The starting design is an 87-residue minibinder against a polysaccharide lyase beta-sandwich domain-containing protein from Streptobacillus moniliformis, or possibly one domain of it. All structures and outcomes here are model predictions, with no experiment behind them.

Target: MKRLDNVAHIIKKDNILAINSWKSDKLYFDGIEINNEISLIRKVNGTNVSLTIADPNHRLSEAKIVLDGYYTSKDLPVINKNNKTIITFKLDKNGMSKTINLIKK

Starting design: QIRVLDLDRITAADVDFIKNFAKMILENPNSPFAGDPEAVRLARSLLSKVDRMERKIRDGRYTEEELREIGARFQALLDELSRDDQQ

Predicted complex (target, then binder):
């Protein structure tokens, strides 16, 4: 497991994107910037976008994701600036995934 | 380093990622995927094969055909997850 440091695995098929990041630095792919070691599944249905996010190593209390473009969310406040959406949220140390529902403007 | 998976050419090194993906589908009853029984069934089928494959990788006893089967099950799950618009 230690030799997985600074590696990210990605699959994109149709409207599903999955990322498992072990990178200690910034990862950018397909309009998503991740600054943390997290696992993410994005599903897109028109303007409805869901992000399902987990911390498989149970090391994080907080994560930050930056999306290209502007989104709104009923689940938590987001920051729209410079054609980006910044999402900061707390993670469950028990490893349960969290789903954030977004609407693309 | 970024590794973009090719479903037709899954390697032994990809198996841990695929396991984690299947677990994310199954672990939270409140996820957008938990309300799709076929997605749950496919994720369980994938996870079962991946668990067996991990043991074979540790023993050095896996084949390319077994990796292709994992790729096919992963593709079936992804196809199902992408179909919400069709219902």
């Amino acid at each position: 497991m230690k030799r997985l440091d600074n590696v990210a695995h990605i699959i994109k098929k149709d409207n599903i994107l999955a990322i498992n990041s072990w990178k200690s630095d910034k990862l950018y792919f397909d309009g998503i910037e991740i600054n943390n070691e997290i696992s993410l599944i994005r599903k897109v249905n028109g303007t409805n976008v869901s992000l399902t996010i987990a911390d498989p190593n149970h090391r994080l209390s907080e994560a930050k994701i930056v999306l290209d473009g502007y989104y709104t969310s009923k689940d938590l406040p987001v920051i729209n600036k410079n054609n980006k959406t910044i999402i900061t949220f707390k993670l469950d140390k028990n490893g349960m995934s969290k789903t954030i529902n977004l609407i693309k403007k | 380093q970024i590794r973009v998976l090719d479903l037709d050419r899954i390697t032994a090194a990809d198996v841990d990622f695929i396991k984690n993906f299947a677990k994310m589908i199954l672990e939270n009853p409140n996820s957008p995927f938990a309300g799709d029984p076929e997605a749950v069934r496919l994720a369980r089928s994938l996870l079962s094969k991946v668990d067996r494959m991990e043991r074979k990788i540790r023993d050095g006893r896996y084949t390319e055909e077994e990796l292709r089967e994992i790729g096919a099950r992963f593709q079936a799950l992804l196809d199902e997850l992408s179909r919400d618009d069709q219902q």

The binder's first strand pairs with the target's strand at Ala8 and Ile10. Its first helix lays Phe17, Phe21 and Met24 across a largely hydrophobic face that includes the target's Ile11, Ala18 and Ile41. Its third helix and tail reach the target's Lys13, Ile16 and Lys43. Each mutant carries replacements in the binder and is compared with the parent sequence, the best design so far.

Do Phe17 to Arg and Asp84 to Glu make the binder stickier? Phe17 rests on the target's His9, Ile11, Ala18, Ile19 and Asn20, and Asp84 forms a salt bridge with target Lys43.

Result: No, it is predicted to be far less sticky. Arg17 hydrogen-bonds to the backbone of target Val7 but leaves the hydrophobic residues, and Glu84 has no steady partner. Either loss could be responsible.

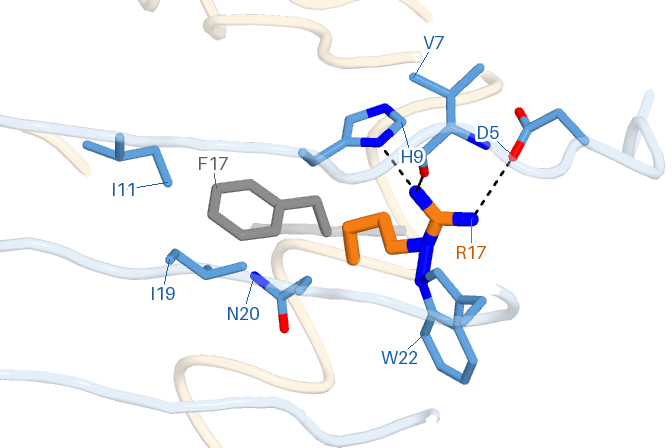
Phe17 to Arg near target Val7, His9, Ile11 and Trp22, with the old side chain gray, the new one orange and target residues blue. The close-ups each come from a single predicted structure, whose polar contacts are dashed; the description keeps to bonds found in a majority of the models.

I'm deciding whether to order the mutant with Arg3 to Trp and Gln86 to Ile. Does it bind better or worse? Binder Arg3 pairs with the target's strand and lies against its His9, while Gln86 has no lasting contact.

Result: Better; predicted binding improves, and both replacements enter the parent sequence. Trp3 keeps the strand pairing and covers target Val7 as well as His9. Ile86 has no steady contact in this model. The larger ring may help, but the pair shares the credit.

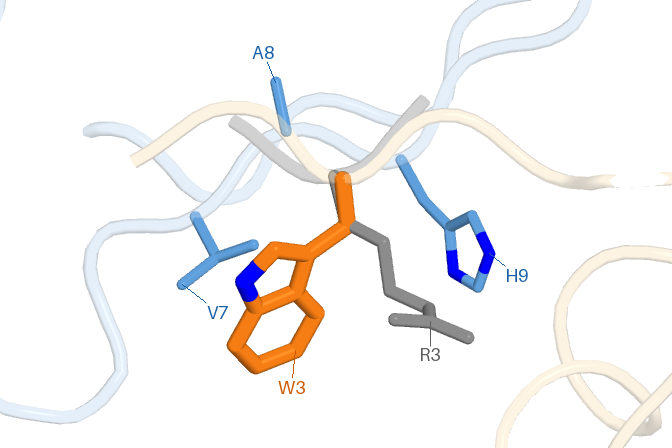
Arg3 to Trp beside target Val7, Ala8 and His9.

Could Asp84 to Val give a tighter hold? In the current parent sequence, Asp84 only grazes target Asn45.

Result: Yes, a tighter hold is predicted, and Val84 is carried forward. Its backbone hydrogen-bonds to target Lys43, and the binder's Asn28, Pro32 and Phe33 gain packing. Since any residue has a backbone, valine probably helps indirectly, perhaps by favoring an extended tail.

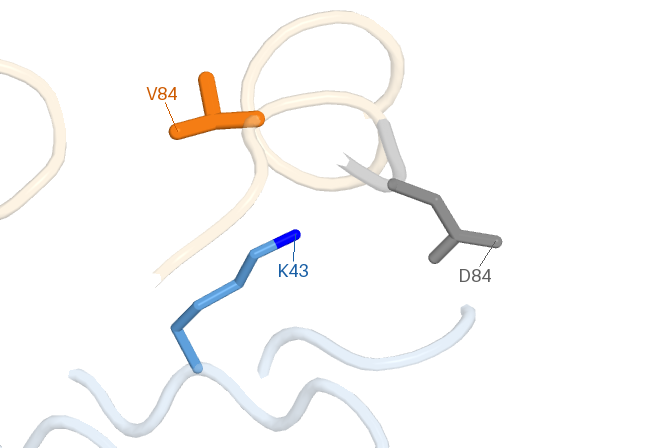
Asp84 to Val near target Lys43, with the old binder laid onto the new pose.

Give me a call on Phe17 to Val with Ser31 to Asp: keep, cut or indifferent? Phe17 now spans the target's His9, Ile10, Ile11, Ala18 and Asn20, while Ser31 skims its Thr52 and Thr99.

Result: Cut; predicted binding worsens sharply. Val17 reaches only target His9, though Asp31 gains a hydrogen bond to target Thr52. Valine may be too small for this patch, but its effect is not separated from the aspartate's.

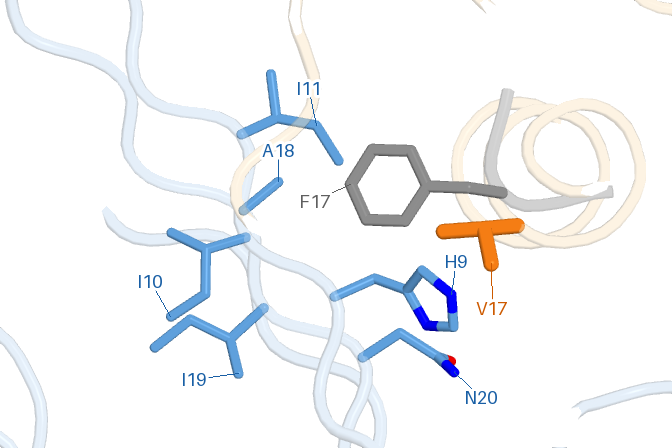
Phe17 to Val among target His9, Ile10, Ile11, Ala18 and Asn20.

How's binding affected by Pro29 to Val and Leu81 to Phe? Pro29 brushes target Met96. Leu81 sits against target Ile16, and its backbone bonds to target Lys43.

Result: Very negatively, the model predicts. Phe81 keeps the leucine's contacts and Val29 has no steady ones, while binder Asn20 loses its hydrogen bonds to the target. A loosened loop or a crowding ring might shift the binder, but the contacts don't say which.

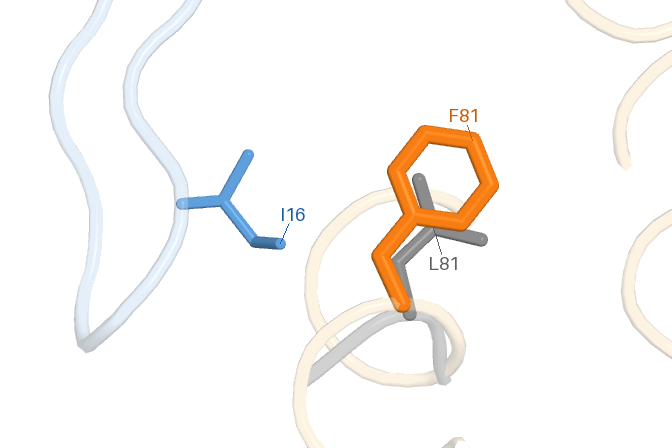
Leu81 to Phe beside target Ile16.

Do Asp14 to Met and Phe17 to Trp make the binder stickier? Binder Asp14 hydrogen-bonds to target His9, next to the patch that Phe17 covers.

Result: No, the predicted stickiness falls a long way. Met14 lets go of the target. Trp17 bonds to target His9 and covers most of the old patch, though not Ile10. The missing aspartate, the bulkier ring or both may be the cause.

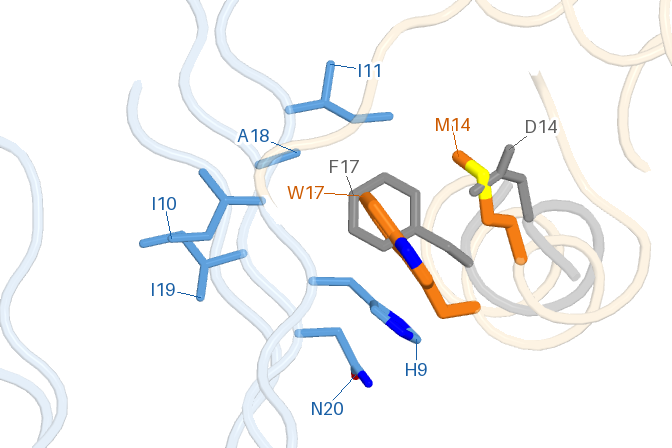
Phe17 to Trp and Asp14 to Met near target His9, Ile10, Ile11 and Asn20.

Would an Arg83 to Gln mutant bind better or worse? Arg83, in the third helix, hardly reaches target Lys43.

Result: Neither; predicted binding is about the same, and the parent sequence stays. Gln83 is just as marginal, suggesting that the charge here matters little.

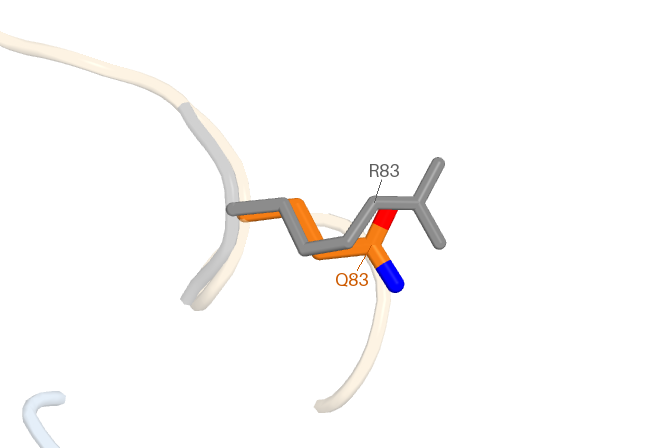
Arg83 to Gln, with no target residue close enough to draw.

Could Trp3 to Arg tighten the hold? In the parent sequence, Trp3 lies against the target's Arg3, Asn6, His9 and Trp22, and its backbone pairs with the target's strand.

Result: No, the modelled hold stays similar, so Trp3 remains. The restored arginine keeps the pairing and the contact with target His9, which may be all this position needs. The earlier gain could therefore owe something to Ile86, although that replacement is never tried alone.

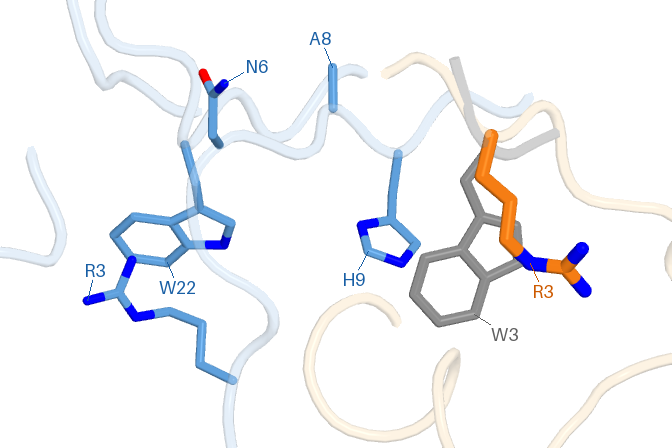
Trp3 to Arg near target Arg3, Asn6, His9 and Trp22.

What's the call on Gln75 to Glu: keep, cut or indifferent? Gln75 leans on target Lys13.

Result: Indifferent; predicted binding is flat, and Gln75 stays. Glu75 leans on the same lysine without forming a salt bridge. Binder Asp79 already pairs with that lysine, so another acid may have little to add.

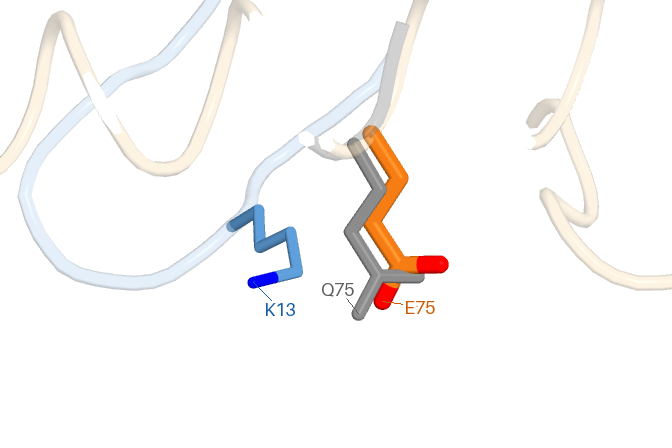
Gln75 to Glu beside target Lys13.

How's binding affected by Phe17 to Tyr? This adds just a hydroxyl to the ring lying on the target's His9, Ile10, Ile11, Ala18 and Asn20.

Result: Negatively, and the predicted drop is large. Tyr17 keeps target His9, picks up Trp22 and makes a backbone hydrogen bond with Asn20, but leaves Ile10, Ile11 and Ala18. The hydrophobic patch probably has no good place for a hydroxyl. This lone replacement suggests that losing Phe17 also hurt the earlier paired mutants.

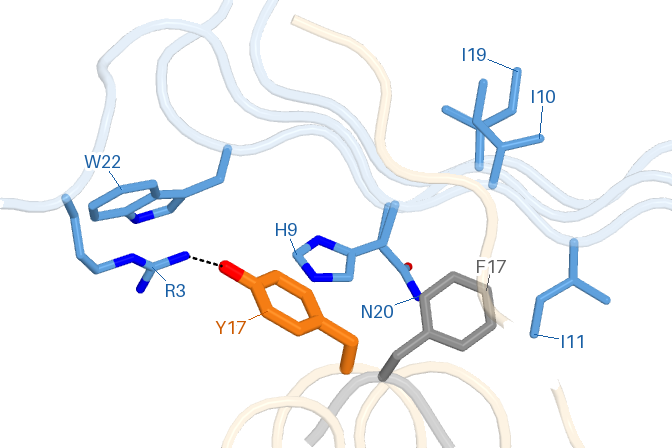
Phe17 to Tyr among target His9, Ile10, Ile11, Asn20 and Trp22.

Does Ser82 to Trp make the binder stickier? Ser82 hydrogen-bonds to target Asn15 and also makes backbone bonds with the target's Asn15 and Lys43.

Result: No, it is predicted to be much less sticky. The model cannot place this mutant reliably, so its contacts are unknown. A bulky indole plausibly cannot fit where a small polar side chain tucks in.

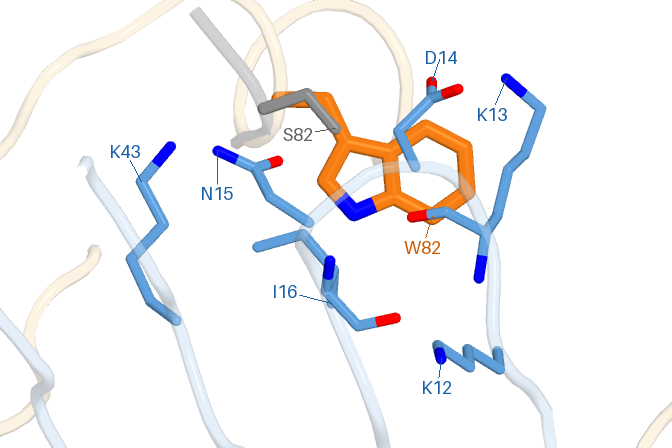
Ser82 to Trp near target Asn15, Ile16 and Lys43, with the mutant laid onto the earlier design's pose.

If I order the Ile2 to Gln mutant, should I expect better or worse binding? Ile2 nestles against target Ile10 and Leu27.

Result: Worse; predicted binding drops steeply. Gln2 still touches both and even bonds to the backbone of target Tyr28. That bond probably fails to repay the cost of putting a polar amide against hydrophobic side chains.

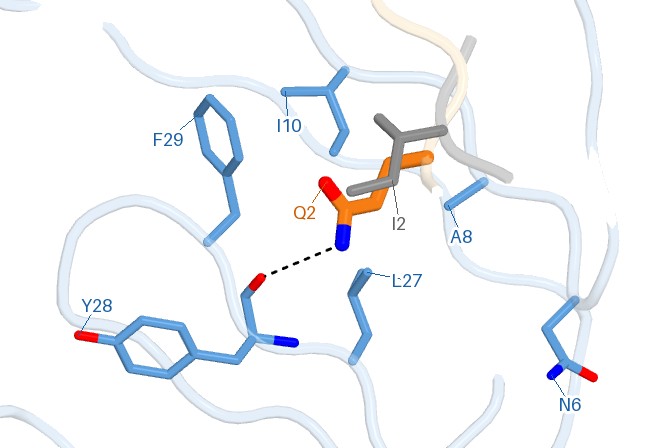
Ile2 to Gln near target Ile10, Leu27 and Tyr28.

Could Met24 to Ile give a tighter hold? Met24 stretches across the target's Ser39, Leu40, Ile41, Thr52, Ile53 and Ala54.

Result: No, the computed hold is much the same, and Met24 stays. Ile24 touches only target Ile41 and Ala54, while binder Ile25 now meets Ile41 too. Covering that hydrophobic spot may matter more than methionine's full reach.

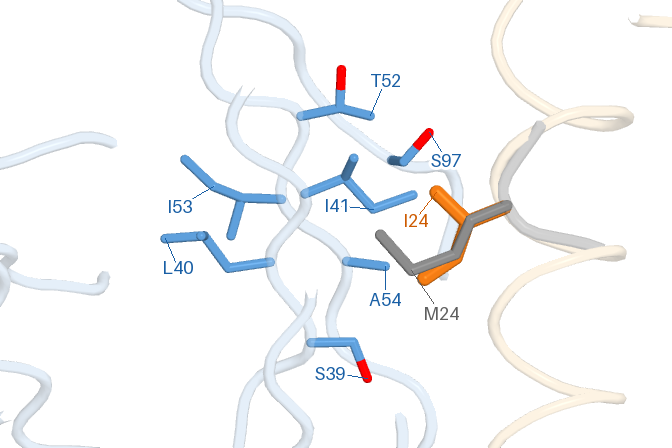
Met24 to Ile near target Ser39, Ile41, Thr52 and Ala54.

Keep, cut or indifferent on Arg83 to Lys? The arginine makes only glancing contact with target Lys43.

Result: Indifferent; predicted binding is level, and the parent sequence is unchanged. Lys83 scarcely meets the target either. Like the glutamine mutant, it points to a position outside the working interface.

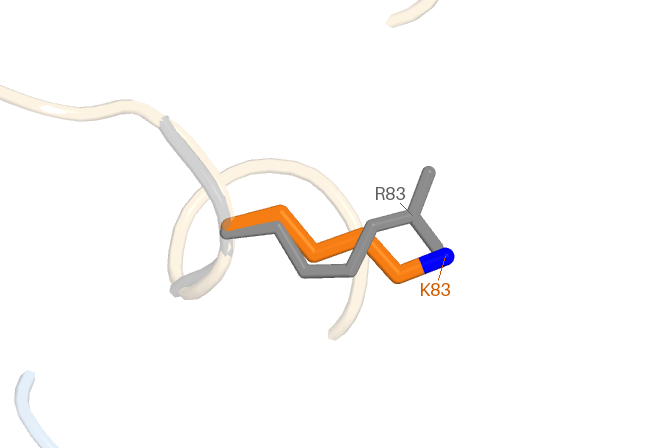
Arg83 to Lys, with no target residue near enough to show.

How's binding affected by Asn28 to Gly and Phe74 to Leu? Asn28 rests on target Thr52 and hydrogen-bonds to target Ser97 and Thr99. Phe74 lies on target Ile11.

Result: Negatively, in the prediction. Gly28 loses those bonds and only skims target Ser97, while Leu74 still reaches target Ile11. The lost loop anchor is a plausible cause, but the smaller residue at 74 may contribute.

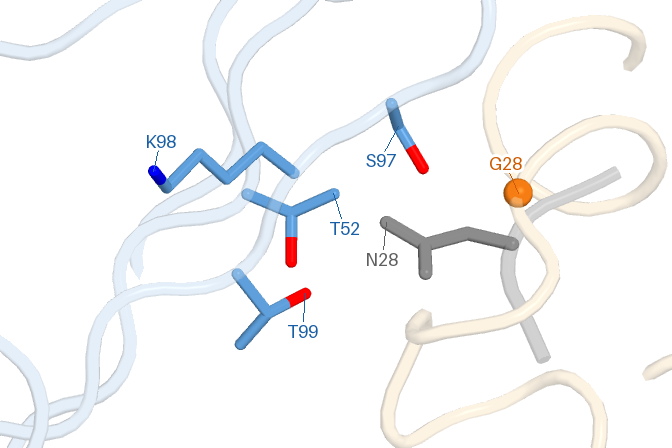
Asn28 to Gly near target Thr52, Ser97 and Thr99.

Do Ile2 to Gln and Val84 to Ala together make the binder stickier? Ile2 sits on target Ile10 and Leu27, and Val84's backbone bonds to target Lys43.

Result: No, the model makes it far less sticky. Both new residues merely graze the target, and binder Trp3 loses its backbone pairing with target Ala8. Gln2 alone already causes a large predicted drop, so the alanine's share is unknown.

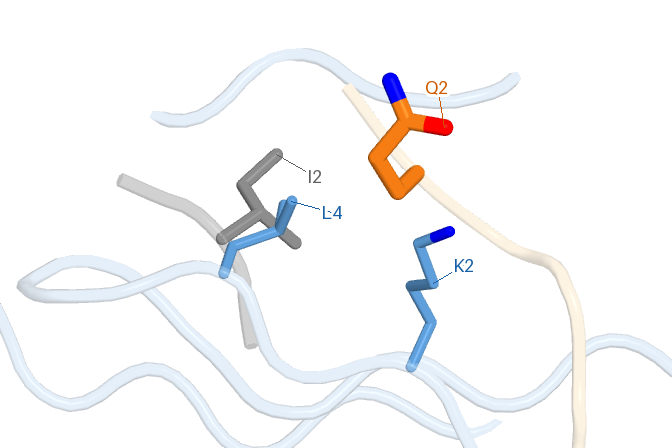
Ile2 to Gln near target Lys2 and Leu4, with the old binder laid onto the new pose.

The best design overall carries Arg3 to Trp, Asp84 to Val and Gln86 to Ile. It is predicted to bind far better than the start, with a confidently modelled interface in which Ile86 now lies against the target's Lys43, Asn45, Asn48 and Val49.

Final design: QIWVLDLDRITAADVDFIKNFAKMILENPNSPFAGDPEAVRLARSLLSKVDRMERKIRDGRYTEEELREIGARFQALLDELSRVDIQ

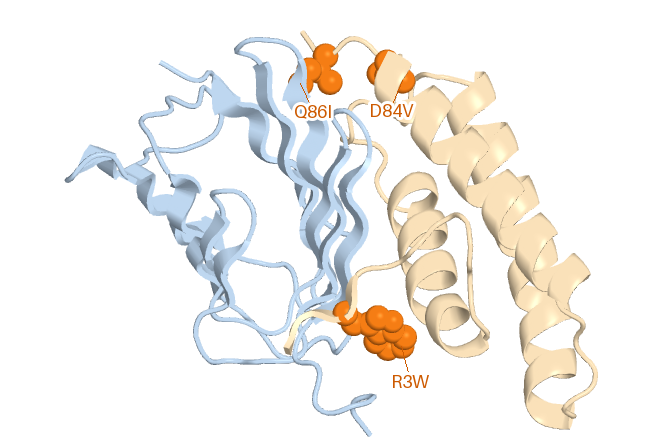
The final complex, with the target pale blue, the binder pale orange and the side chains that differ from the start as orange spheres.

The predictions favor a binder that pairs with the target's strand at Ala8 and Ile10 and covers the hydrophobic face beside it. The clearest side-chain needs are a hydrophobic residue at binder position 2, against target Ile10 and Leu27, and phenylalanine at 17, over target Ile11 and Ala18. Position 82 seems to need something small and polar for target Asn15. In the tail, valine beats aspartate at 84, and isoleucine at 86 may help. The hydrogen bonds of binder Asp14 and Asn28 look worth keeping, though the evidence comes only from paired replacements.

There is latitude for Trp or Arg at binder position 3, Met or Ile at 24, Gln or Glu at 75, and Arg, Gln or Lys at 83. The predictions argue against a polar side chain at 2, bulk at 82, and trading the fit of Phe17 for a new hydrogen bond.